# Side-chain swaps in a nanobody against Klebsiella PilZ

The target is the Klebsiella pilus assembly protein PilZ: MVQRRRDPRFRLRHEHEFFCHGRHKNGENYLFEIKDISDGGCALMTRSPNLKFLSHNAILKNAILALAEYGEITVDLVIKNVVMVTLDDNEKSDSYYQISCQFKFRHLDNKKRIEKVLLDLIMEAKRKKRV

The starting nanobody, numbered sequentially along its chain: QVQLVESGGGLVQAGGSLRLSCAASGSLSDLNYVGWYRQAPGKQRELVAVIFRDGLPLYADSVEGRSTISSDNAKNTVYLQLSSLKPEDTAVYYCNAIGPNPNNPGRNIRYWGQGTQVTVSS

The predicted pose of the binder on its target:
């Protein structure tokens, strides 16, 4: 499947405070920060991962994207890649795992909701840069 | 509209413990969740823990051994217990809540507290 990247990937900042949470089928809960979001997927961040959940192509069913004032969107997440990111330039202690996910939508409405959130985020960011 | 007021910060020696409070001006049961965040000098704010309306606590990856989040609905207050404190825990701690927007009930709105300083001396 070829995804067309016409819509920008929006890199989130701390003032957004968006996170992803849910309950794995084995009963364990999870909580990740969202680092960026696009219409087809997102990148999540954790500093101490439970890697049992995160194998390639594993699916987190009914994951909840908590997007603050934009509400909550339930999607299935397909895990595509987990990499350790190390911040070299300053100190050796600052590393995290970045989790690349694709969205799997059961309903077209949820895809449209994500597209609308992305447009609102982009428009808000443009207003702040003009100031 | 909900107001959030943090308290319980202060100066503490390394290895000590501290309990932060986030008092809400409205009922906690009206909020979807309450989160605790912290911001150290020169760093970006980071998520520490979240507690949901039903009392479910969730923790950012590395804090599960040293932090406990809880709520007391009768007092409309959320607590963050910090233990085994280190100088690296020095930060302003903020509570933050998400709940229904009274002007648009199908939408949420975010509330922030003003923060409380925690300073851990070696």
């Amino acid at each position: 499947m070829v995804q067309r990247r016409r819509d920008p990937r929006f890199r989130l900042r701390h003032e957004h405070e968006f996170f992803c949470h849910g309950r794995h089928k084995n009963g364990e809960n999870y909580l990740f920060e969202i680092k960026d979001i696009s219409d087809g997927g997102c990148a999540l961040m954790t500093r101490s991962p439970n890697l049992k959940f995160l194998s390639h192509n594993a699916i987190l069913k009914n994951a909840i994207l908590a997007l603050a004032e934009y509400g909550e969107i339930t999607v299935d997440l397909v895990i595509k890649n987990v990499v350790m990111v190390t911040l070299d330039d300053n100190e050796k202690s600052d590393s995290y795992y970045q989790i690349s996910c694709q969205f799997k939508f059961r309903h077209l409405d949820n895809k449209k909701r994500i597209e609308k959130v992305l447009l609102d985020l982009i428009m808000e960011a443009k207003r702040k840069k003009r100031v | 509209q909900v107001q959030l007021v943090e308290s319980g910060g202060g100066l503490v020696q390394a290895g000590g413990s501290l309990r932060l409070s986030c008092a809400a001006s409205g009922s906690l049961s009206d909020l979807n969740y309450v989160g605790w965040y912290r911001q150290a000098p020169g760093k970006q704010r980071e998520l520490v823990a979240v507690i949901f309306r039903d009392g479910l606590p969730l923790y950012a990856d590395s804090v599960e051994g040293r932090s406990t989040i809880s709520s007391d609905n009768a007092k409309n207050t959320v607590y963050l217990q910090l233990s085994s404190l280190k100088p690296e825990d020095t930060a302003v701690y903020y509570c933050n809540a998400i709940g229904p927007n009274p002007n648009n009930p199908g939408r949420n709105i975010r509330y922030w507290g003003q923060g409380t300083q925690v300073t851990v001396s070696s």

Every structure and binding outcome here is computed, and none is measured.

## Step 1: R53N/R110S

Q: How does R53N/R110S, in the binder's CDR2 and CDR3, compare with the starting design?

A: It is predicted to boost binding greatly and becomes the reference, the best design so far. R110 lies against target E17 and hydrogen-bonds to the backbone of target H16 and E17, whereas S110 only grazes target E69. Position 53 has no lasting contact either way. Binder Q44 gains a hydrogen bond to target K35. Shedding the bulky arginine may let the nanobody settle better, but the contacts hardly explain so large a gain.

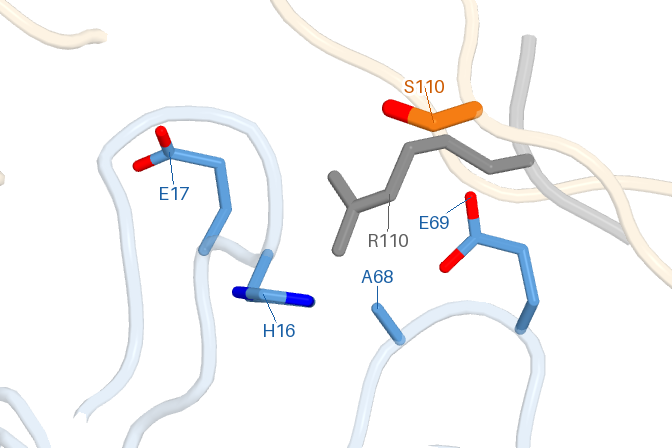
R110S near target H16, E17, A68 and E69, with the old side chain gray, the new one orange and target residues blue. Throughout, dashed lines are the polar contacts of just the one model drawn; some don't hold up in repeat predictions, and the text doesn't count them.

## Step 2: V50I/P57F

Q: What does V50I/P57F do in CDR2?

A: It comes out behind in the prediction, so the reference stays. I50 meets target F19 as valine does, while F57 loses proline's faint contact with target N29. The pose shifts, and binder Y33 leaves F19 for target A66 and A68. Extra bulk or the loss of proline's rigidity could be responsible.

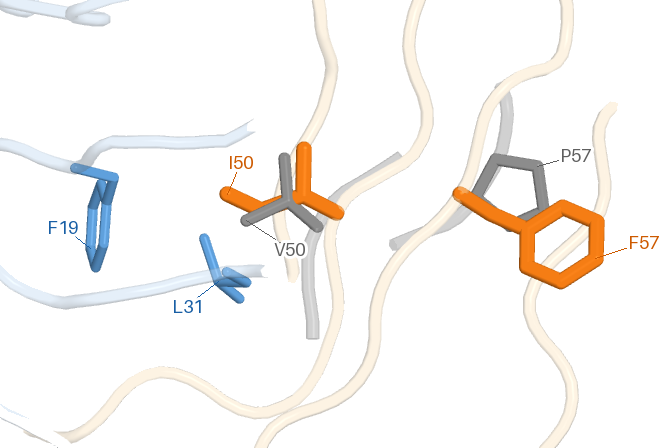
V50I/P57F with target F19 and L31.

## Step 3: N32K/I109V

Q: How does N32K/I109V, in CDR1 and CDR3, fare?

A: The pair comes out ahead in the prediction and is carried forward. N32 has no stable partner, but the longer, positive K32 forms a salt bridge with target E72, a plausible source of the gain. V109 gives up a marginal contact with target E69. Binder R107 also pairs with target D120, though close to the like-charged target K116.

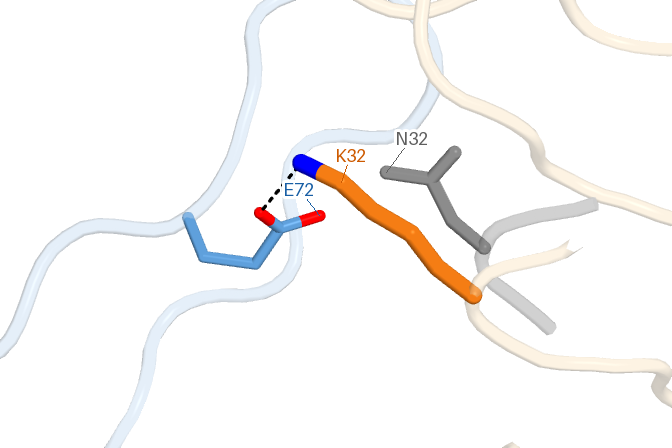
N32K with target E72.

## Step 4: N53R/N103Y

Q: What follows from N53R/N103Y, in CDR2 and CDR3?

A: Predicted binding is about the same, and the reference stands. Neither position engages the target steadily, before or after. Restoring R53 without evident cost suggests that R110S mattered more in step 1.

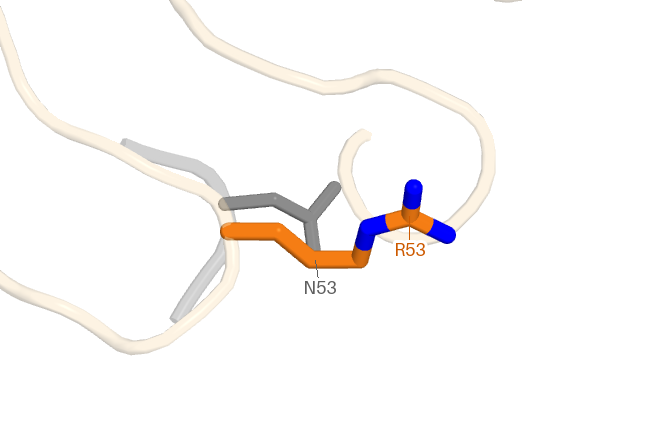
N53R, with no target residue near enough to draw.

## Step 5: K32R/F52Y

Q: Where does K32R/F52Y, in CDR1 and CDR2, leave the design?

A: These swaps are predicted to boost binding, giving a new reference. R32 keeps the salt bridge with target E72. F52 rests against target F19 and H21, while Y52 lies against target H21 and E72 and hydrogen-bonds to H21. A ring with a hydroxyl seems suited to this partly polar patch, though either swap may contribute. Binder Q44 gains contacts with target K35, L87 and D94, and binder R107 loses its bridge to target D120.

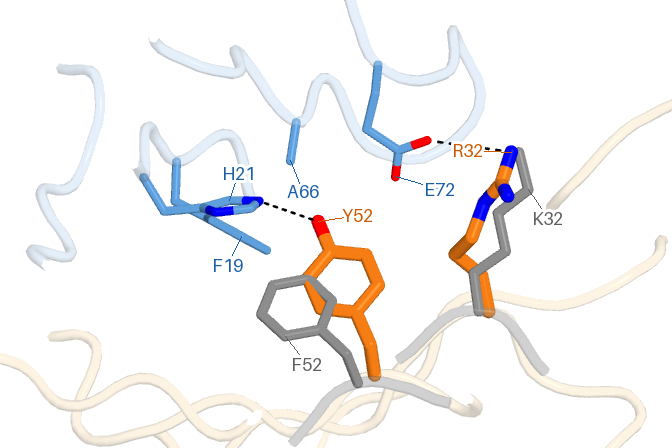
K32R/F52Y with target F19, H21, A66 and E72.

## Step 6: Y33R/L56N

Q: What is the effect of Y33R/L56N, in CDR1 and CDR2?

A: It is predicted to diminish binding sharply and is dropped. R33 still meets target F19 and adds a hydrogen bond to the target E17 backbone. However, binder R45 loses its salt bridge with E17, and binder Y52 its hydrogen bond to target H21. N56 gives up leucine's light touch on target H21 and N29. Arginine may be a poor substitute for a ring beside F19.

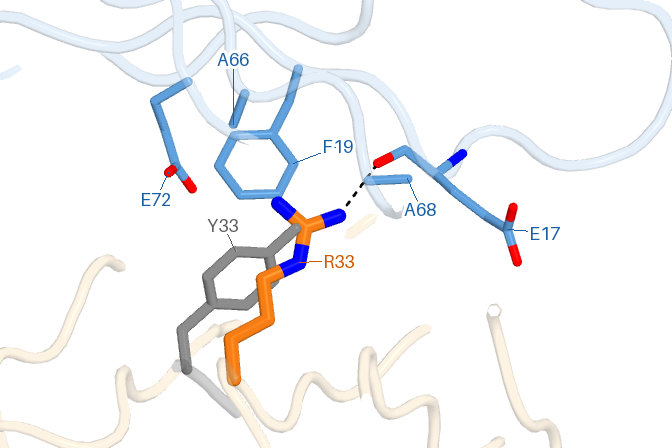
Y33R with target E17, F19, A66, A68 and E72.

## Step 7: V50S/L56F

Q: How does CDR2 respond to V50S/L56F?

A: The variant comes out far behind in the prediction and is set aside. No reliable pose emerges, so its contacts are unknown. In the reference, V50 sits against hydrophobic target F19 and L31, which a small polar serine would probably cover poorly. L56 only skims target H21 and N29, but a larger ring there could also interfere.

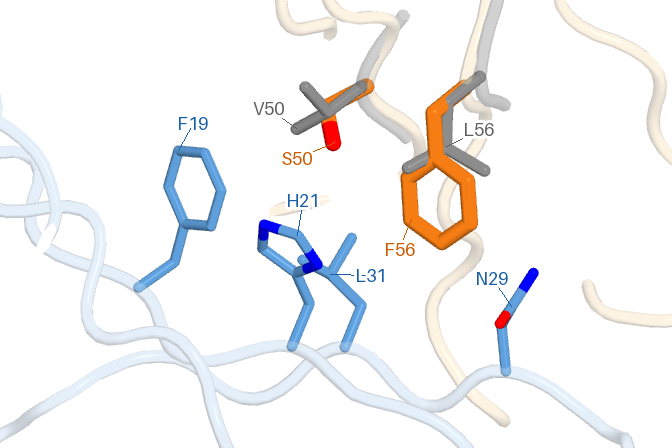
V50S/L56F laid onto the reference pose, with target F19, H21, N29 and L31.

## Step 8: Y52F/I98T

Q: What happens with Y52F/I98T, in CDR2 and CDR3?

A: The pair is predicted to diminish binding, and the reference is kept. F52 returns to target F19 and H21, losing the hydrogen bond to H21 and the contact with target E72. T98 still meets target A68, with less hydrophobic surface than isoleucine. This fits a useful role for the tyrosine hydroxyl, although I98T may share the cost.

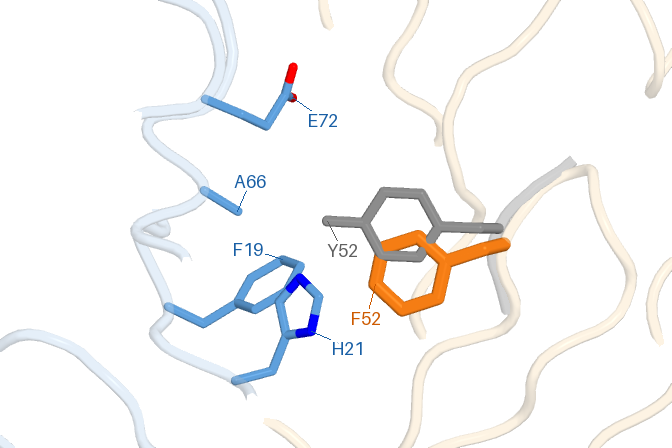
Y52F with target F19, H21, A66 and E72.

## Step 9: P57S/Y59K

Q: What do the CDR2 swaps P57S/Y59K bring?

A: The prediction is essentially level, so neither is adopted. Position 57 brushes target N29 and position 59 brushes target L31, both before and after. Such peripheral contacts apparently tolerate quite different chemistry.

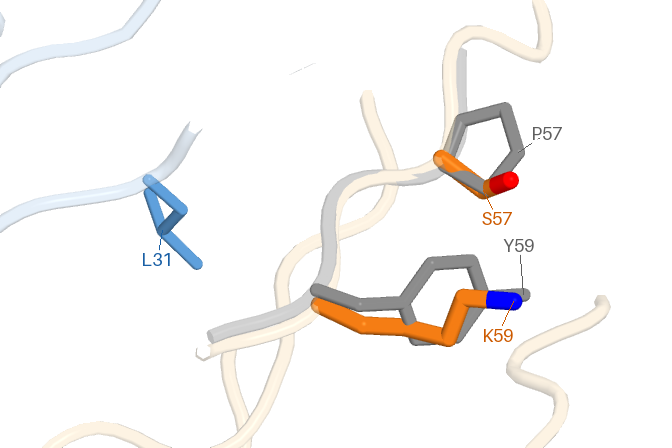
P57S/Y59K with target L31.

## Step 10: L58S/Y59W

Q: How does L58S/Y59W, also in CDR2, compare?

A: It comes out behind in the prediction and is discarded. L58 spans target H21, N29 and L31, while S58 just reaches N29. W59 moves in against those residues and target G22, hydrogen-bonding to H21, but binder D61 loses target T46 and S48. The tryptophan's new contacts seem not to repay these losses.

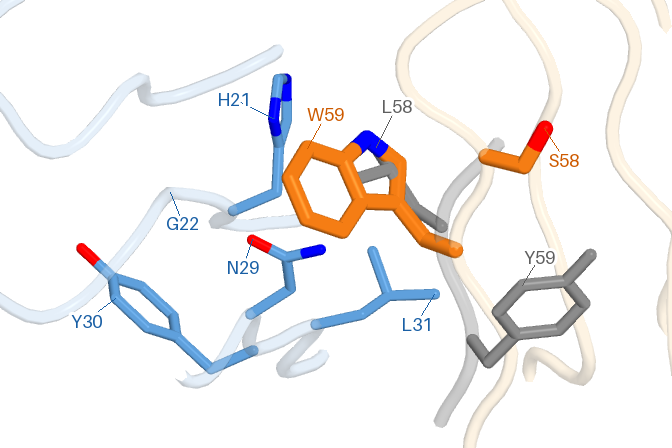
L58S/Y59W with target H21, G22, N29, Y30 and L31.

## Step 11: Y33A/V109A

Q: What comes of Y33A/V109A, in CDR1 and CDR3?

A: Predicted binding diminishes steeply, leaving the reference in place. The variant cannot be positioned with confidence. Alanine removes the ring that meets target F19, whereas V109 has only a glancing contact with target E69, so Y33A is the likelier cause.

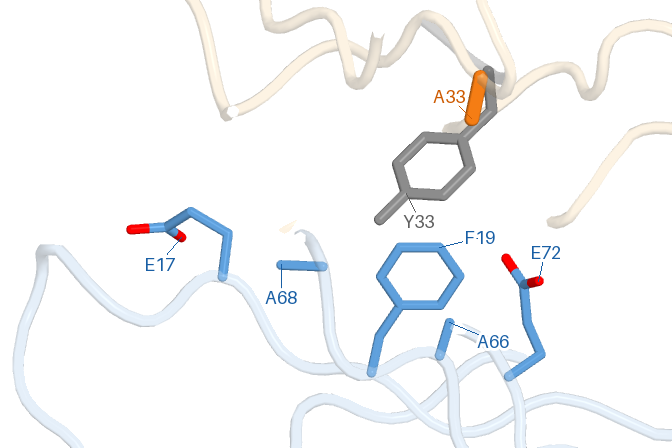
Y33A laid onto the reference pose, with target E17, F19, A66, A68 and E72.

## Step 12: Y33W/N108K

Q: How does the design take Y33W/N108K, in CDR1 and CDR3?

A: It comes out well behind in the prediction, and the reference holds. W33 keeps target F19 and adds target A66. N108 lies against target E69, but K108 only grazes E69 and neighboring Y70, forming no salt bridge. Binder Y37, R45 and D61 lose contacts with target E17, H14 and T46, respectively. The larger ring may unsettle the framework's fit, though lysine could contribute.

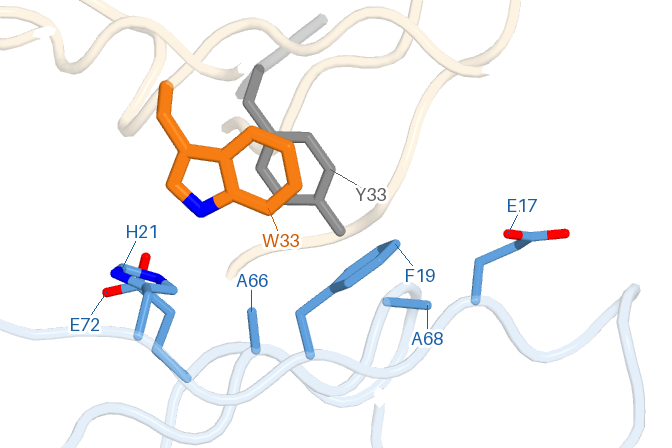
Y33W with target E17, F19, H21, A66, A68 and E72.

## Step 13: R32K/N96G

Q: What does R32K/N96G, in CDR1 and CDR3, change?

A: It is predicted to diminish binding greatly and is not kept. No dependable pose is found. R32 pairs with target E72, but lysine does so too in step 3. N96 scarcely reaches target E17, so the contacts explain little. Glycine might loosen the base of CDR3.

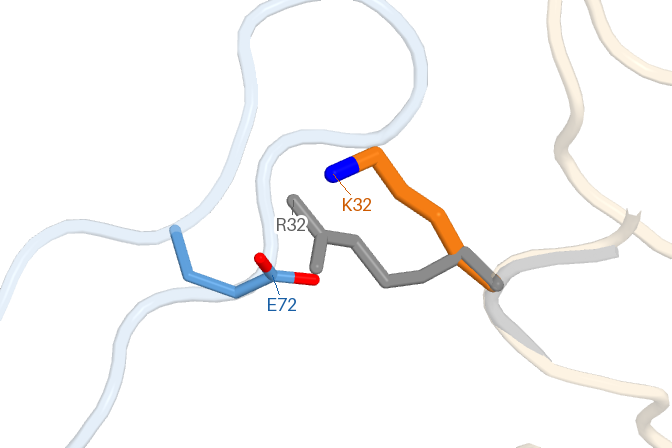
R32K laid onto the reference pose, with target E72.

## Step 14: R32K/Y33F

Q: What is the result of R32K/Y33F within CDR1?

A: The pair comes out far behind in the prediction, so the reference remains. The pose is again uncertain. Both swaps are conservative, keeping a charge for target E72 and a ring for target F19. Arginine's broader charged group, tyrosine's hydroxyl or both may matter in ways the contacts do not reveal.

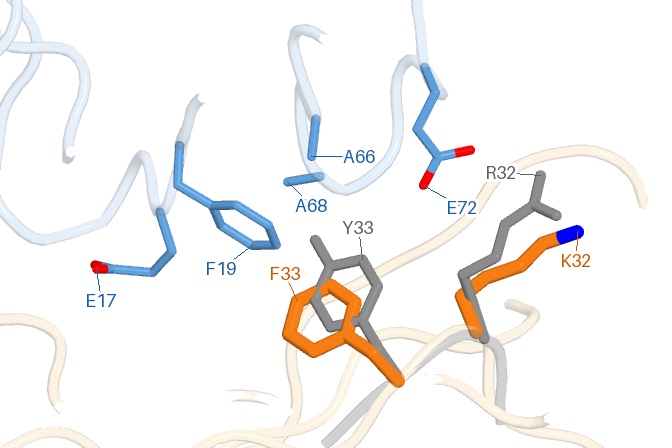
R32K/Y33F laid onto the reference pose, with target E17, F19, A66, A68 and E72.

## Step 15: Y52R/L58F

Q: How does Y52R/L58F perform in CDR2?

A: Predicted binding is roughly unchanged, and the reference is retained. R52 loses tyrosine's hydrogen bond to target H21 and only skims target H21, I64 and E72. Binder Y33 now hydrogen-bonds to H21 instead, which may compensate. F58 covers target H21, N29 and L31 as leucine does.

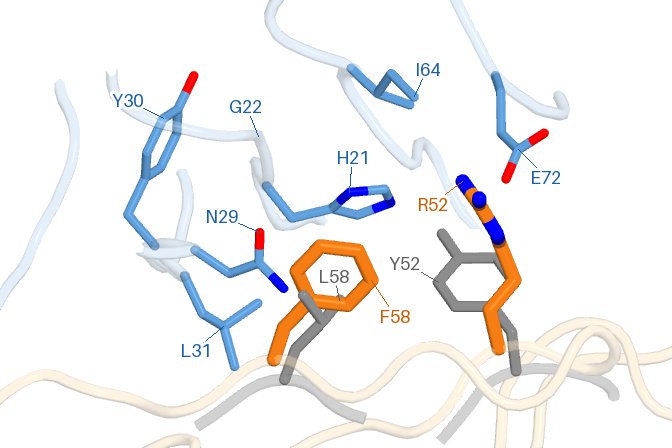
Y52R/L58F with target H21, G22, N29, Y30, L31, I64 and E72.

## What PilZ wants from a binder

The best design comes from step 5. It carries N32R/F52Y/R53N/I109V/R110S and comes out far ahead of the start in the prediction, with a confidently modelled interface.

Its sequence is: QVQLVESGGGLVQAGGSLRLSCAASGSLSDLRYVGWYRQAPGKQRELVAVIYNDGLPLYADSVEGRSTISSDNAKNTVYLQLSSLKPEDTAVYYCNAIGPNPNNPGRNVSYWGQGTQVTVSS

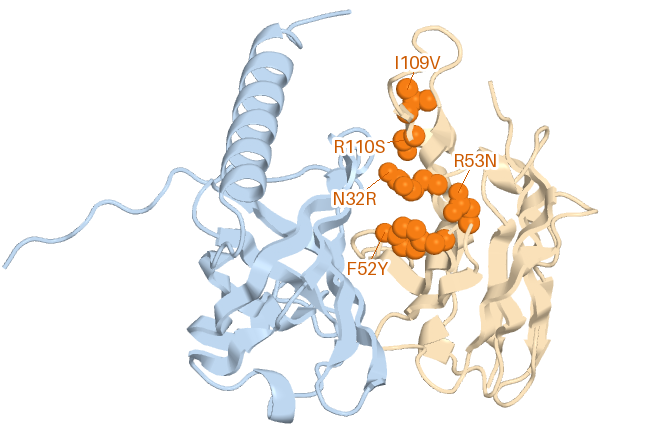
The whole final complex, with the target pale blue, the binder pale orange and side chains that differ from the start as orange spheres.

The predictions favor hydrophobic cover over target F19 and L31, supplied by binder Y33, L47, V50 and a large nonpolar residue at 58. They also favor a positive residue at binder position 32, preferably arginine, facing target E72, and a hydrogen bond to target H21, supplied here by Y52. In CDR3, they favor keeping the small S110, along with I98 and N108 against target A68 and E69.

The unvaried framework carries much of the modelled interface. Binder Y37, R45 and W112 meet target E17, Q44 bonds to target K35 and D94, E46 pairs with target R47, and D61 bonds to target T46.

Binder positions 53, 57, 59 and 103 appear more forgiving. The predictions argue against replacing Y33, changing V50, putting serine at 58 or glycine at 96, and adding contacts at the expense of the framework's own. Because the swaps come in pairs, each single-position preference remains an inference.